# Side-chain replacements in a nanobody against a bacterial ATP synthase subunit

The target is a bacterial ATP synthase F1 complex delta/epsilon subunit N-terminal domain-containing protein.

Target sequence: MFLDVTMLSPVGVLFEGRARSVIVPGEQGEFEIMPFHKRILSRLVSGQLHIDEKSFPVHRGIIKVNQNRVTIVAEEE

Starting nanobody (VHH), numbered sequentially: DVQLVESGGGLVQPGGSLRLSCVASGFTFSKYIMGWVRQAPGKGLEWVSYIMETGLALYADSVEGRFAISRDNAKNTLYLQMNRLKPEDTAVYYCAKEYLGLEVTEEKLRFIAGQGTQVTVSS

The two are predicted to dock like this:
Amino acid sequence: MFLDVTMLSPVGVLFEGRARSVIVPGEQGEFEIMPFHKRILSRLVSGQLHIDEKSFPVHRGIIKVNQNRVTIVAEEE
Amino acid sequence: DVQLVESGGGLVQPGGSLRLSCVASGFTFSKYIMGWVRQAPGKGLEWVSYIMETGLALYADSVEGRFAISRDNAKNTLYLQMNRLKPEDTAVYYCAKEYLGLEVTEEKLRFIAGQGTQVTVSS
């Protein structure tokens, strides 16, 4: 199974596609989203965001997860 | 003194549109994530949409594609354009300063939101 991931920034779409995992810099530390993750809406802080092998430097943002759909809105570093 | 004043609610037919406004004062509006939350009759509080300082927006699945959040930082005003309204959208809508998460309590809302504006979608 895969996550359906969309990552948006002020300058455009940074990622759109399937991924096996997403690791994000949450307020209480890094955490990983895998298929069948519970529904969440969480603030992102400065750090590295990983979509499989791809890495994105994030300054601030929000992640929404519901039923394997992951939407990230973020400012890159 | 933080103040948030919602307006623009009313009675509308299913399929209709409304535009909500929220005028903010007492803080640096442009520095905050702003949002809309709602409370349907007899139900808990539900997040509707958040908008980042930069204008990037997120929506609850139930309103995505129908609602559009926007902000005018020069006027300290937050907007919610609501299209194709359904009876299920009937609720008091609150403008909120800051991110409130999936679960919004009335205690938190009292400190960081306005009085609300009623939207009623009915034939």

All structures and outcomes here come from computational prediction, not from an assay.

## p.Met52Val + p.Tyr99Gln

With p.Met52Val + p.Tyr99Gln, predicted binding ends up worse than for the starting design, which remains the parent (the best design so far). In the parent, binder Met52 lies against target Arg60, Gly61 and Val73, while binder Tyr99 hydrogen-bonds to the backbone of target Leu41 and Ser42. The variant cannot be placed reliably, and either replacement may be responsible.

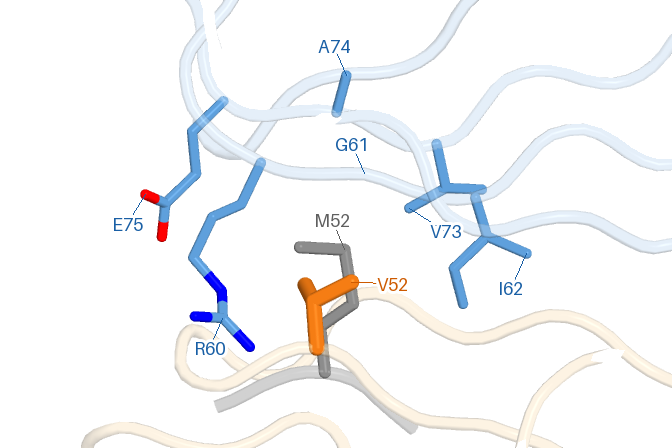
Close-up of p.Met52Val, with the old side chain gray, the new one orange, and target residues including Arg60, Gly61 and Val73 blue. Throughout, dashed lines are the polar contacts of just the one model drawn; the description keeps to bonds found in a majority of the models.

## p.Leu100Val + p.Val104Ile

The p.Leu100Val + p.Val104Ile design likely ranks above the parent in predicted binding. Binder Leu100 has no stable contact, whereas Val100 meets target Leu41, Ser42 and Ile62. Binder position 104 makes no lasting contact in either form, so the new, largely hydrophobic packing is a plausible cause, though it is not tested alone. Both replacements are carried forward.

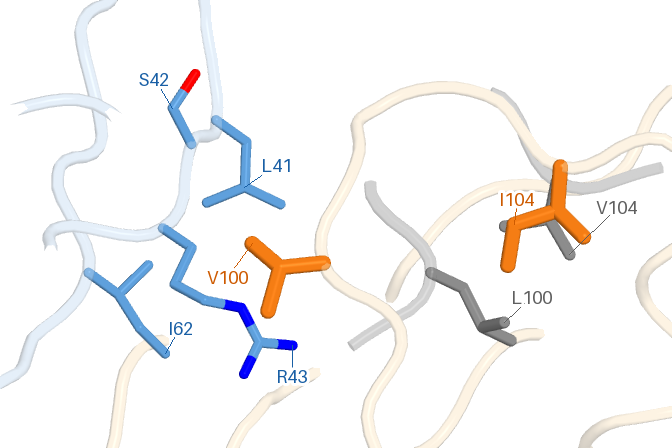
The p.Leu100Val + p.Val104Ile replacements, with target Leu41, Ser42, Arg43 and Ile62.

## p.Leu56Asp + p.Leu102Ile

For p.Leu56Asp + p.Leu102Ile, computed binding deteriorates sharply, and the parent stays. Binder Leu56 covers target Leu8, Ser9, Pro10 and Val73, and binder Leu102 rests on target Arg39, Ile40 and Leu41. No dependable complex emerges for the variant. Stripping water from a carboxylate on a mostly nonpolar patch is probably costly, although the isoleucine may contribute.

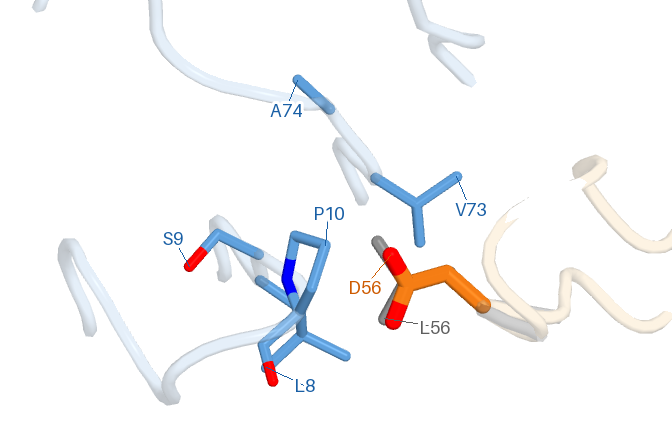
The p.Leu56Asp replacement overlaid on the parent's pose, near target Leu8, Pro10 and Val73.

## p.Thr54Lys + p.Leu56Thr

In the modelled complex, p.Thr54Lys + p.Leu56Thr binds far more favorably and becomes the parent. Binder Thr54 simply touches target Pro10 and Glu75, whereas Lys54 hydrogen-bonds through its backbone to Glu75 and also bonds to the backbone of target Glu76 and Glu77. Binder Thr56 keeps leucine's contacts with target Leu8, Ser9 and Val73 and adds hydrogen bonds to Glu75, as do the backbones of binder Glu53 and Gly55. This polar network may explain the gain, which belongs to the pair.

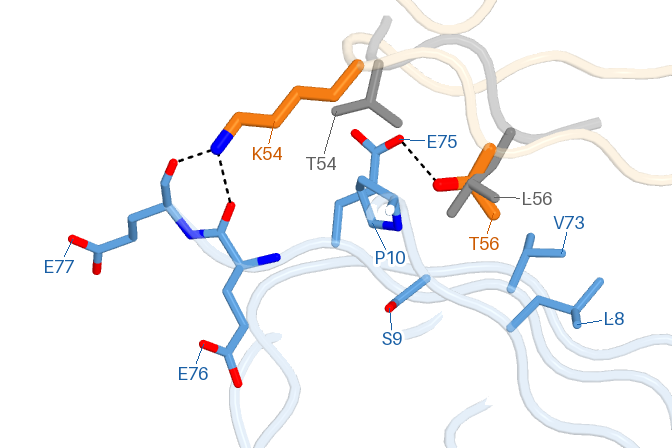
The p.Thr54Lys + p.Leu56Thr replacements, with target Leu8, Pro10 and Glu75 to Glu77.

## p.Gly55Ile + p.Leu102Ile

The p.Gly55Ile + p.Leu102Ile design is predicted to bind much less tightly than the parent and is set aside. Binder Ile55 only grazes target Glu75, losing glycine's backbone hydrogen bond, and binder Lys54 and Thr56 lose bonds to target Glu76 and Glu75, respectively. Binder Ile102 keeps leucine's partners. A branched residue at 55 may distort the turn, but neither replacement is isolated.

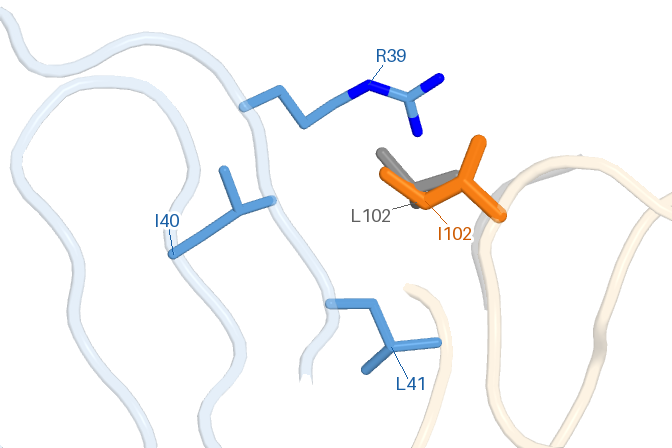
The p.Leu102Ile replacement beside target Arg39, Ile40 and Leu41.

## p.Thr56Asn + p.Leu58Ser

Set against the parent, p.Thr56Asn + p.Leu58Ser shows far inferior predicted binding and is dropped. Binder Leu58 spans target Ile62, Lys64, Thr71 and Val73, next to the patch under binder Thr56. The variant's placement is uncertain, but both replacements remove nonpolar surface that probably suits these target strands.

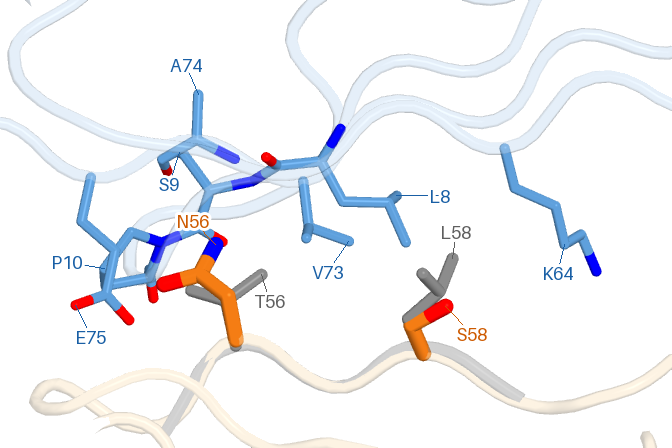
The p.Thr56Asn + p.Leu58Ser replacements on the parent's pose, with target Leu8, Lys64, Val73 and Glu75.

## p.Glu53Leu

As for p.Glu53Leu, the nanobody is predicted to bind better, and this design becomes the parent. Binder Glu53 forms a salt bridge with target Arg60 but sits near the like-charged target Glu75. Leucine gives up the bridge while keeping the packing against Arg60 and the backbone bond to Glu75. Relief of repulsion plausibly outweighs the loss of the ion pair and of some neighboring hydrogen bonds.

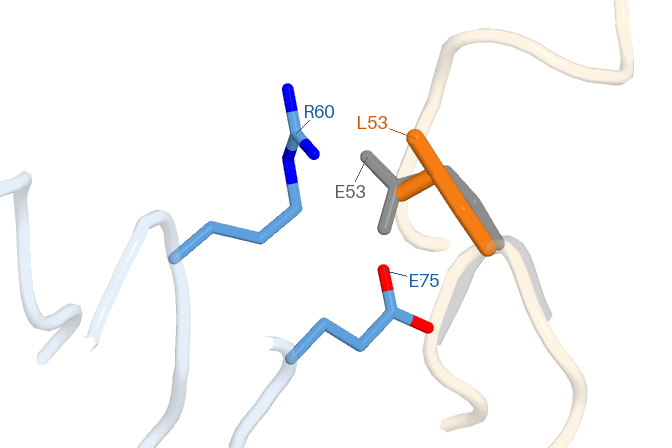
The p.Glu53Leu replacement with target Arg60 and Glu75.

## p.Leu53Glu + p.Glu98Tyr

With p.Leu53Glu + p.Glu98Tyr, expected binding ranks far below that of the parent, which is retained. Binder Glu53 brings back both the bridge to target Arg60 and the repulsion from Glu75. Binder Tyr98 still touches and hydrogen-bonds to target Arg43, but cannot reproduce glutamate's salt bridge. The first replacement undoes a gain, and the second probably adds to the cost.

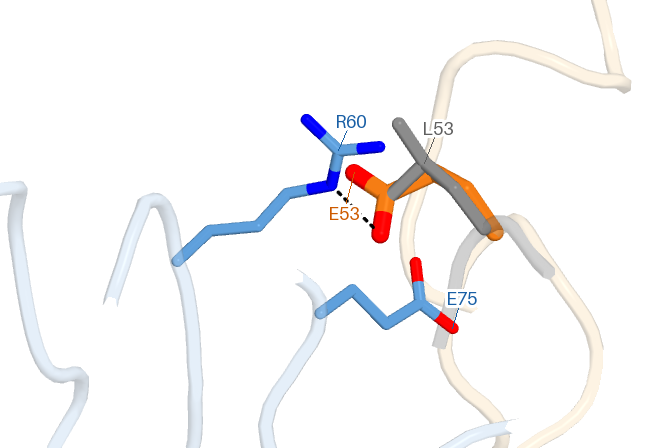
The p.Leu53Glu replacement with target Arg60 and Glu75.

## p.Thr56Phe + p.Val100Leu

The prediction for p.Thr56Phe + p.Val100Leu is that binding deteriorates greatly, so neither is kept. Binder Phe56 reaches target Pro10, Ala74 and Glu75 but leaves Val73. Binder Leu100 loses valine's contacts with target Leu41, Arg43 and Ile62, again failing to engage despite its greater length. Both sites may prefer compact, beta-branched side chains.

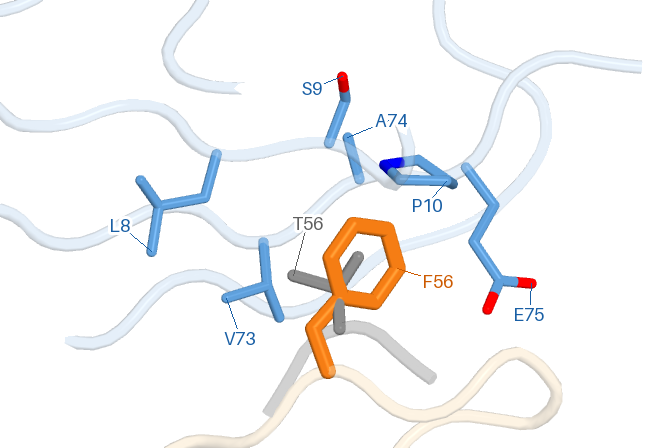
The p.Thr56Phe replacement among target Leu8 to Pro10 and Val73 to Glu75.

## p.Met52Ile + p.Ala57Arg

As modelled, p.Met52Ile + p.Ala57Arg binds far less favorably, and the parent stands. Binder Met52 stretches across target Arg60, Gly61, Ile62, Val73 and Glu75, while binder Ala57 just brushes target Leu8 and Val73. The variant has no trustworthy arrangement. Isoleucine may lack methionine's reach, or arginine may sit poorly beside nonpolar residues.

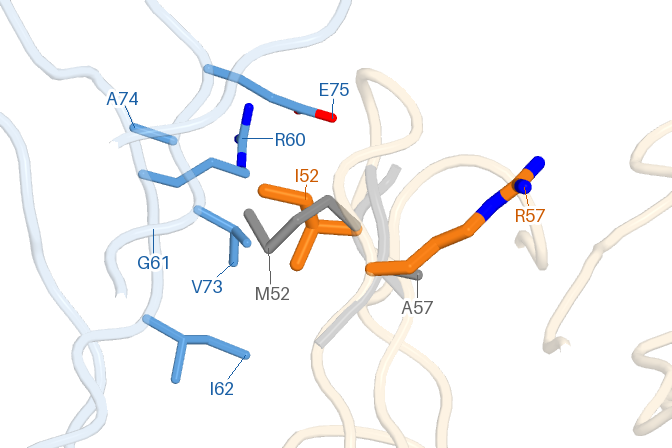
The p.Met52Ile + p.Ala57Arg replacements on the parent's pose, with target Arg60, Ile62 and Val73.

## p.Glu98Pro + p.Leu102Phe

The p.Glu98Pro + p.Leu102Phe design is expected to bind much less tightly and is not carried forward. Its position on the target is unresolved. Proline removes the charge that pairs binder Glu98 with target Arg43 and constrains a backbone that also bonds to that arginine. Binder Phe102 may be too bulky for leucine's place along target Arg39 to Leu41.

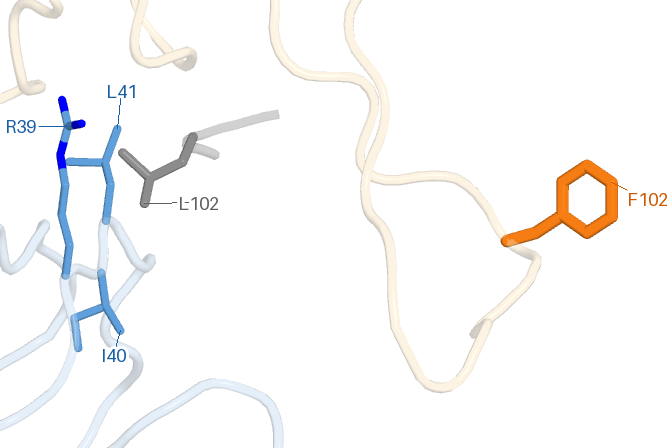
The p.Leu102Phe replacement on the parent's pose, beside target Arg39, Ile40 and Leu41.

## p.Tyr50Pro + p.Met52Phe

Compared with the parent, p.Tyr50Pro + p.Met52Phe is far inferior in computed binding and is discarded. Binder Tyr50 leans on target Leu41 and Ile62, adjoining the surface under binder Met52. No reliable geometry is available for the variant, but proline could disrupt the binder's strand, and phenylalanine could fit less well than methionine.

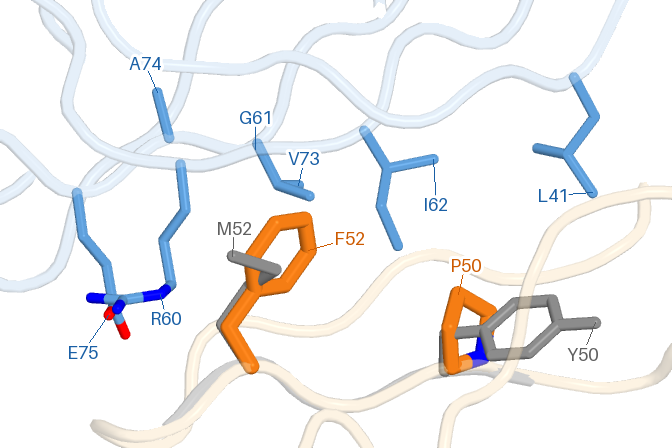
The p.Tyr50Pro + p.Met52Phe replacements on the parent's pose, with target Leu41, Ile62 and Val73.

## p.Glu98Trp

With p.Glu98Trp, predicted binding ends up far worse, leaving the parent unchanged. The variant cannot be positioned with confidence, but the loss belongs to this one replacement. Binder Glu98's salt bridge to target Arg43 probably matters, although tryptophan's bulk could also interfere.

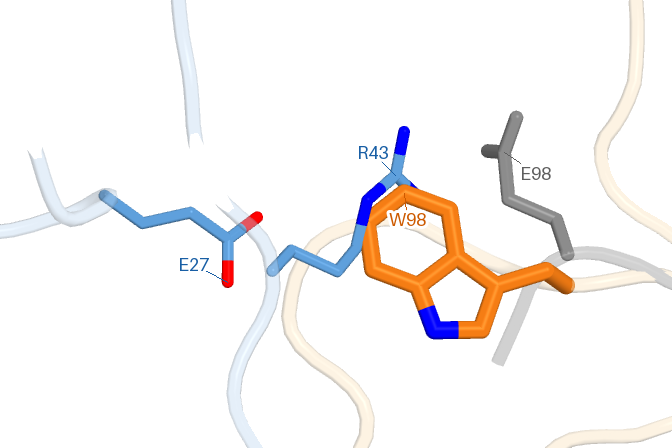
The p.Glu98Trp replacement with target Glu27 and Arg43.

## p.Leu53Arg + p.Leu58Ile

The p.Leu53Arg + p.Leu58Ile design likely ranks alongside the parent in predicted binding and does not displace it. Binder Arg53 gains a salt bridge to target Glu75 but approaches the like-charged target Arg60, effects that may cancel. Binder Ile58 retains all of leucine's partners, suggesting that a similar aliphatic side chain is tolerated.

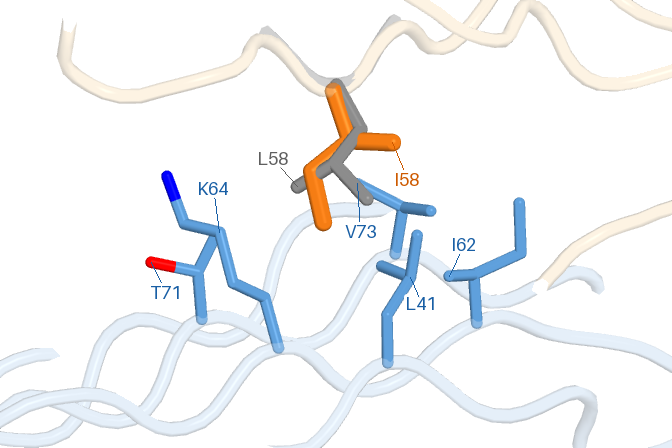
The p.Leu58Ile replacement with target Ile62, Lys64, Thr71 and Val73.

## p.Tyr59Trp + p.Gly101Trp

For p.Tyr59Trp + p.Gly101Trp, modelled binding deteriorates severely, and the parent is kept. Binder Trp59 preserves the backbone hydrogen bond to target Lys64, and binder Trp101, like glycine, scarcely meets target Leu41. The contacts do not explain this loss.

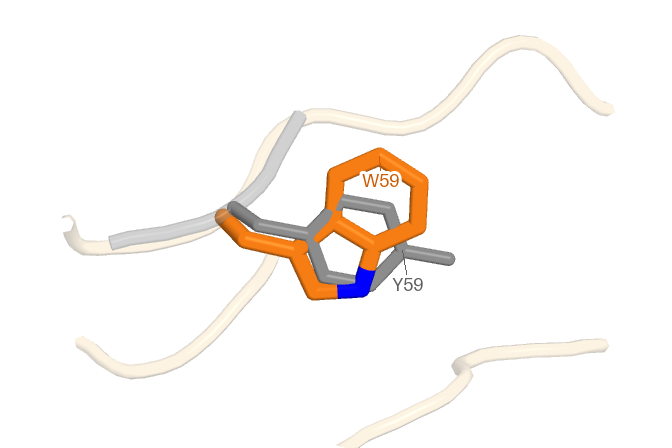
The p.Tyr59Trp replacement, with no target residue near enough to draw.

## p.Met52Phe

In the predicted complex, p.Met52Phe binds far less favorably than the parent and is not adopted. The ring touches the same target residues as methionine, but binder Ile33 no longer packs against target Ile62, nor binder Lys54 against target Glu75. A rigid ring may hold its neighbors away where a flexible chain lets them settle.

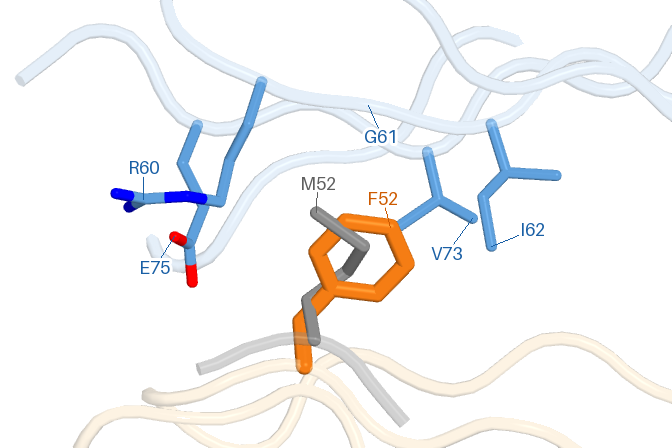
The p.Met52Phe replacement with target Arg60, Gly61, Ile62, Val73 and Glu75.

## p.Met52Lys + p.Leu53Gln

Set against the parent, p.Met52Lys + p.Leu53Gln has far inferior predicted binding, and neither is retained. The prediction settles on no clear binding mode. Binder Lys52 would bring a positive charge near target Arg60 and the nonpolar Ile62 and Val73, a probable mismatch. Binder Gln53 may also alter the packing that leucine makes against Arg60.

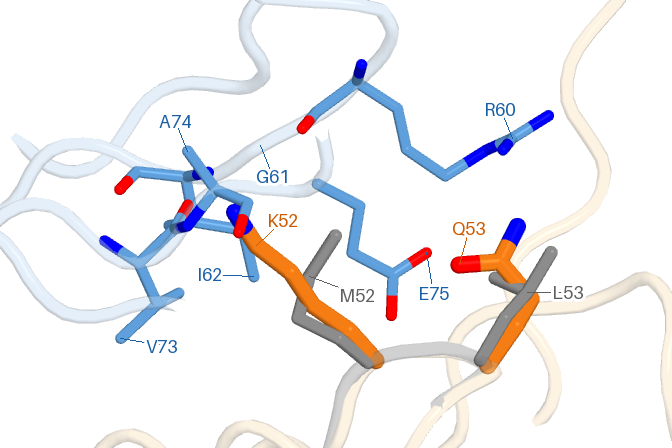
The p.Met52Lys + p.Leu53Gln replacements on the parent's pose, with target Arg60, Ile62 and Glu75.

## The resulting design and the target's preferences

The best design carries p.Glu53Leu + p.Thr54Lys + p.Leu56Thr + p.Leu100Val + p.Val104Ile. Its predicted binding is far better than that of the start, and its interface is modelled with confidence.

Final sequence: DVQLVESGGGLVQPGGSLRLSCVASGFTFSKYIMGWVRQAPGKGLEWVSYIMLKGTALYADSVEGRFAISRDNAKNTLYLQMNRLKPEDTAVYYCAKEYVGLEITEEKLRFIAGQGTQVTVSS

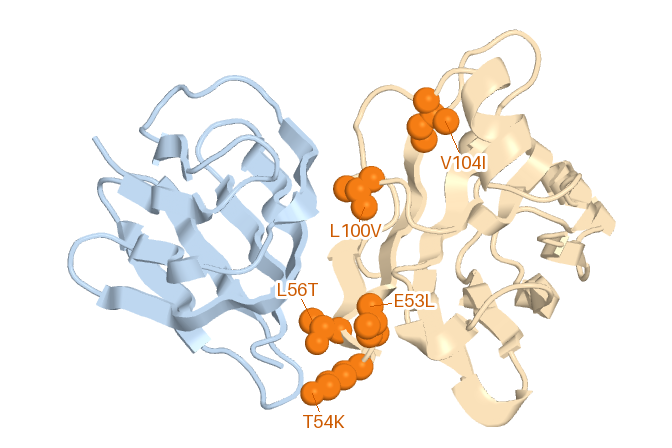
The whole final complex, with the target pale blue, the binder pale orange and side chains that differ from the start as orange spheres.

The predictions favor closely fitted nonpolar side chains over target Leu41, Ile62 and Val73: flexible methionine at binder position 52, leucine or perhaps isoleucine at 58, and compact valine at 100. Binder Ile33, Trp47, Tyr50 and Leu102 complete this surface.

Around it, they favor polar partners. Binder Glu98 pairs with target Arg43, and binder Asp61, never varied, with target Lys64. Binder Lys54, Gly55 and Thr56 together suit the region around target Glu75. At binder position 53, between the target's oppositely charged Arg60 and Glu75, neutral leucine is preferred to glutamate, while arginine shows no evident advantage.

The predictions argue most directly against phenylalanine at binder position 52, glutamate at 53 and tryptophan at 98. Paired replacements also caution, less certainly, against branching or charge at 52, bulk at 55 or 101, an acidic or aromatic residue at 56, a small polar one at 58, and proline at 50 or 98.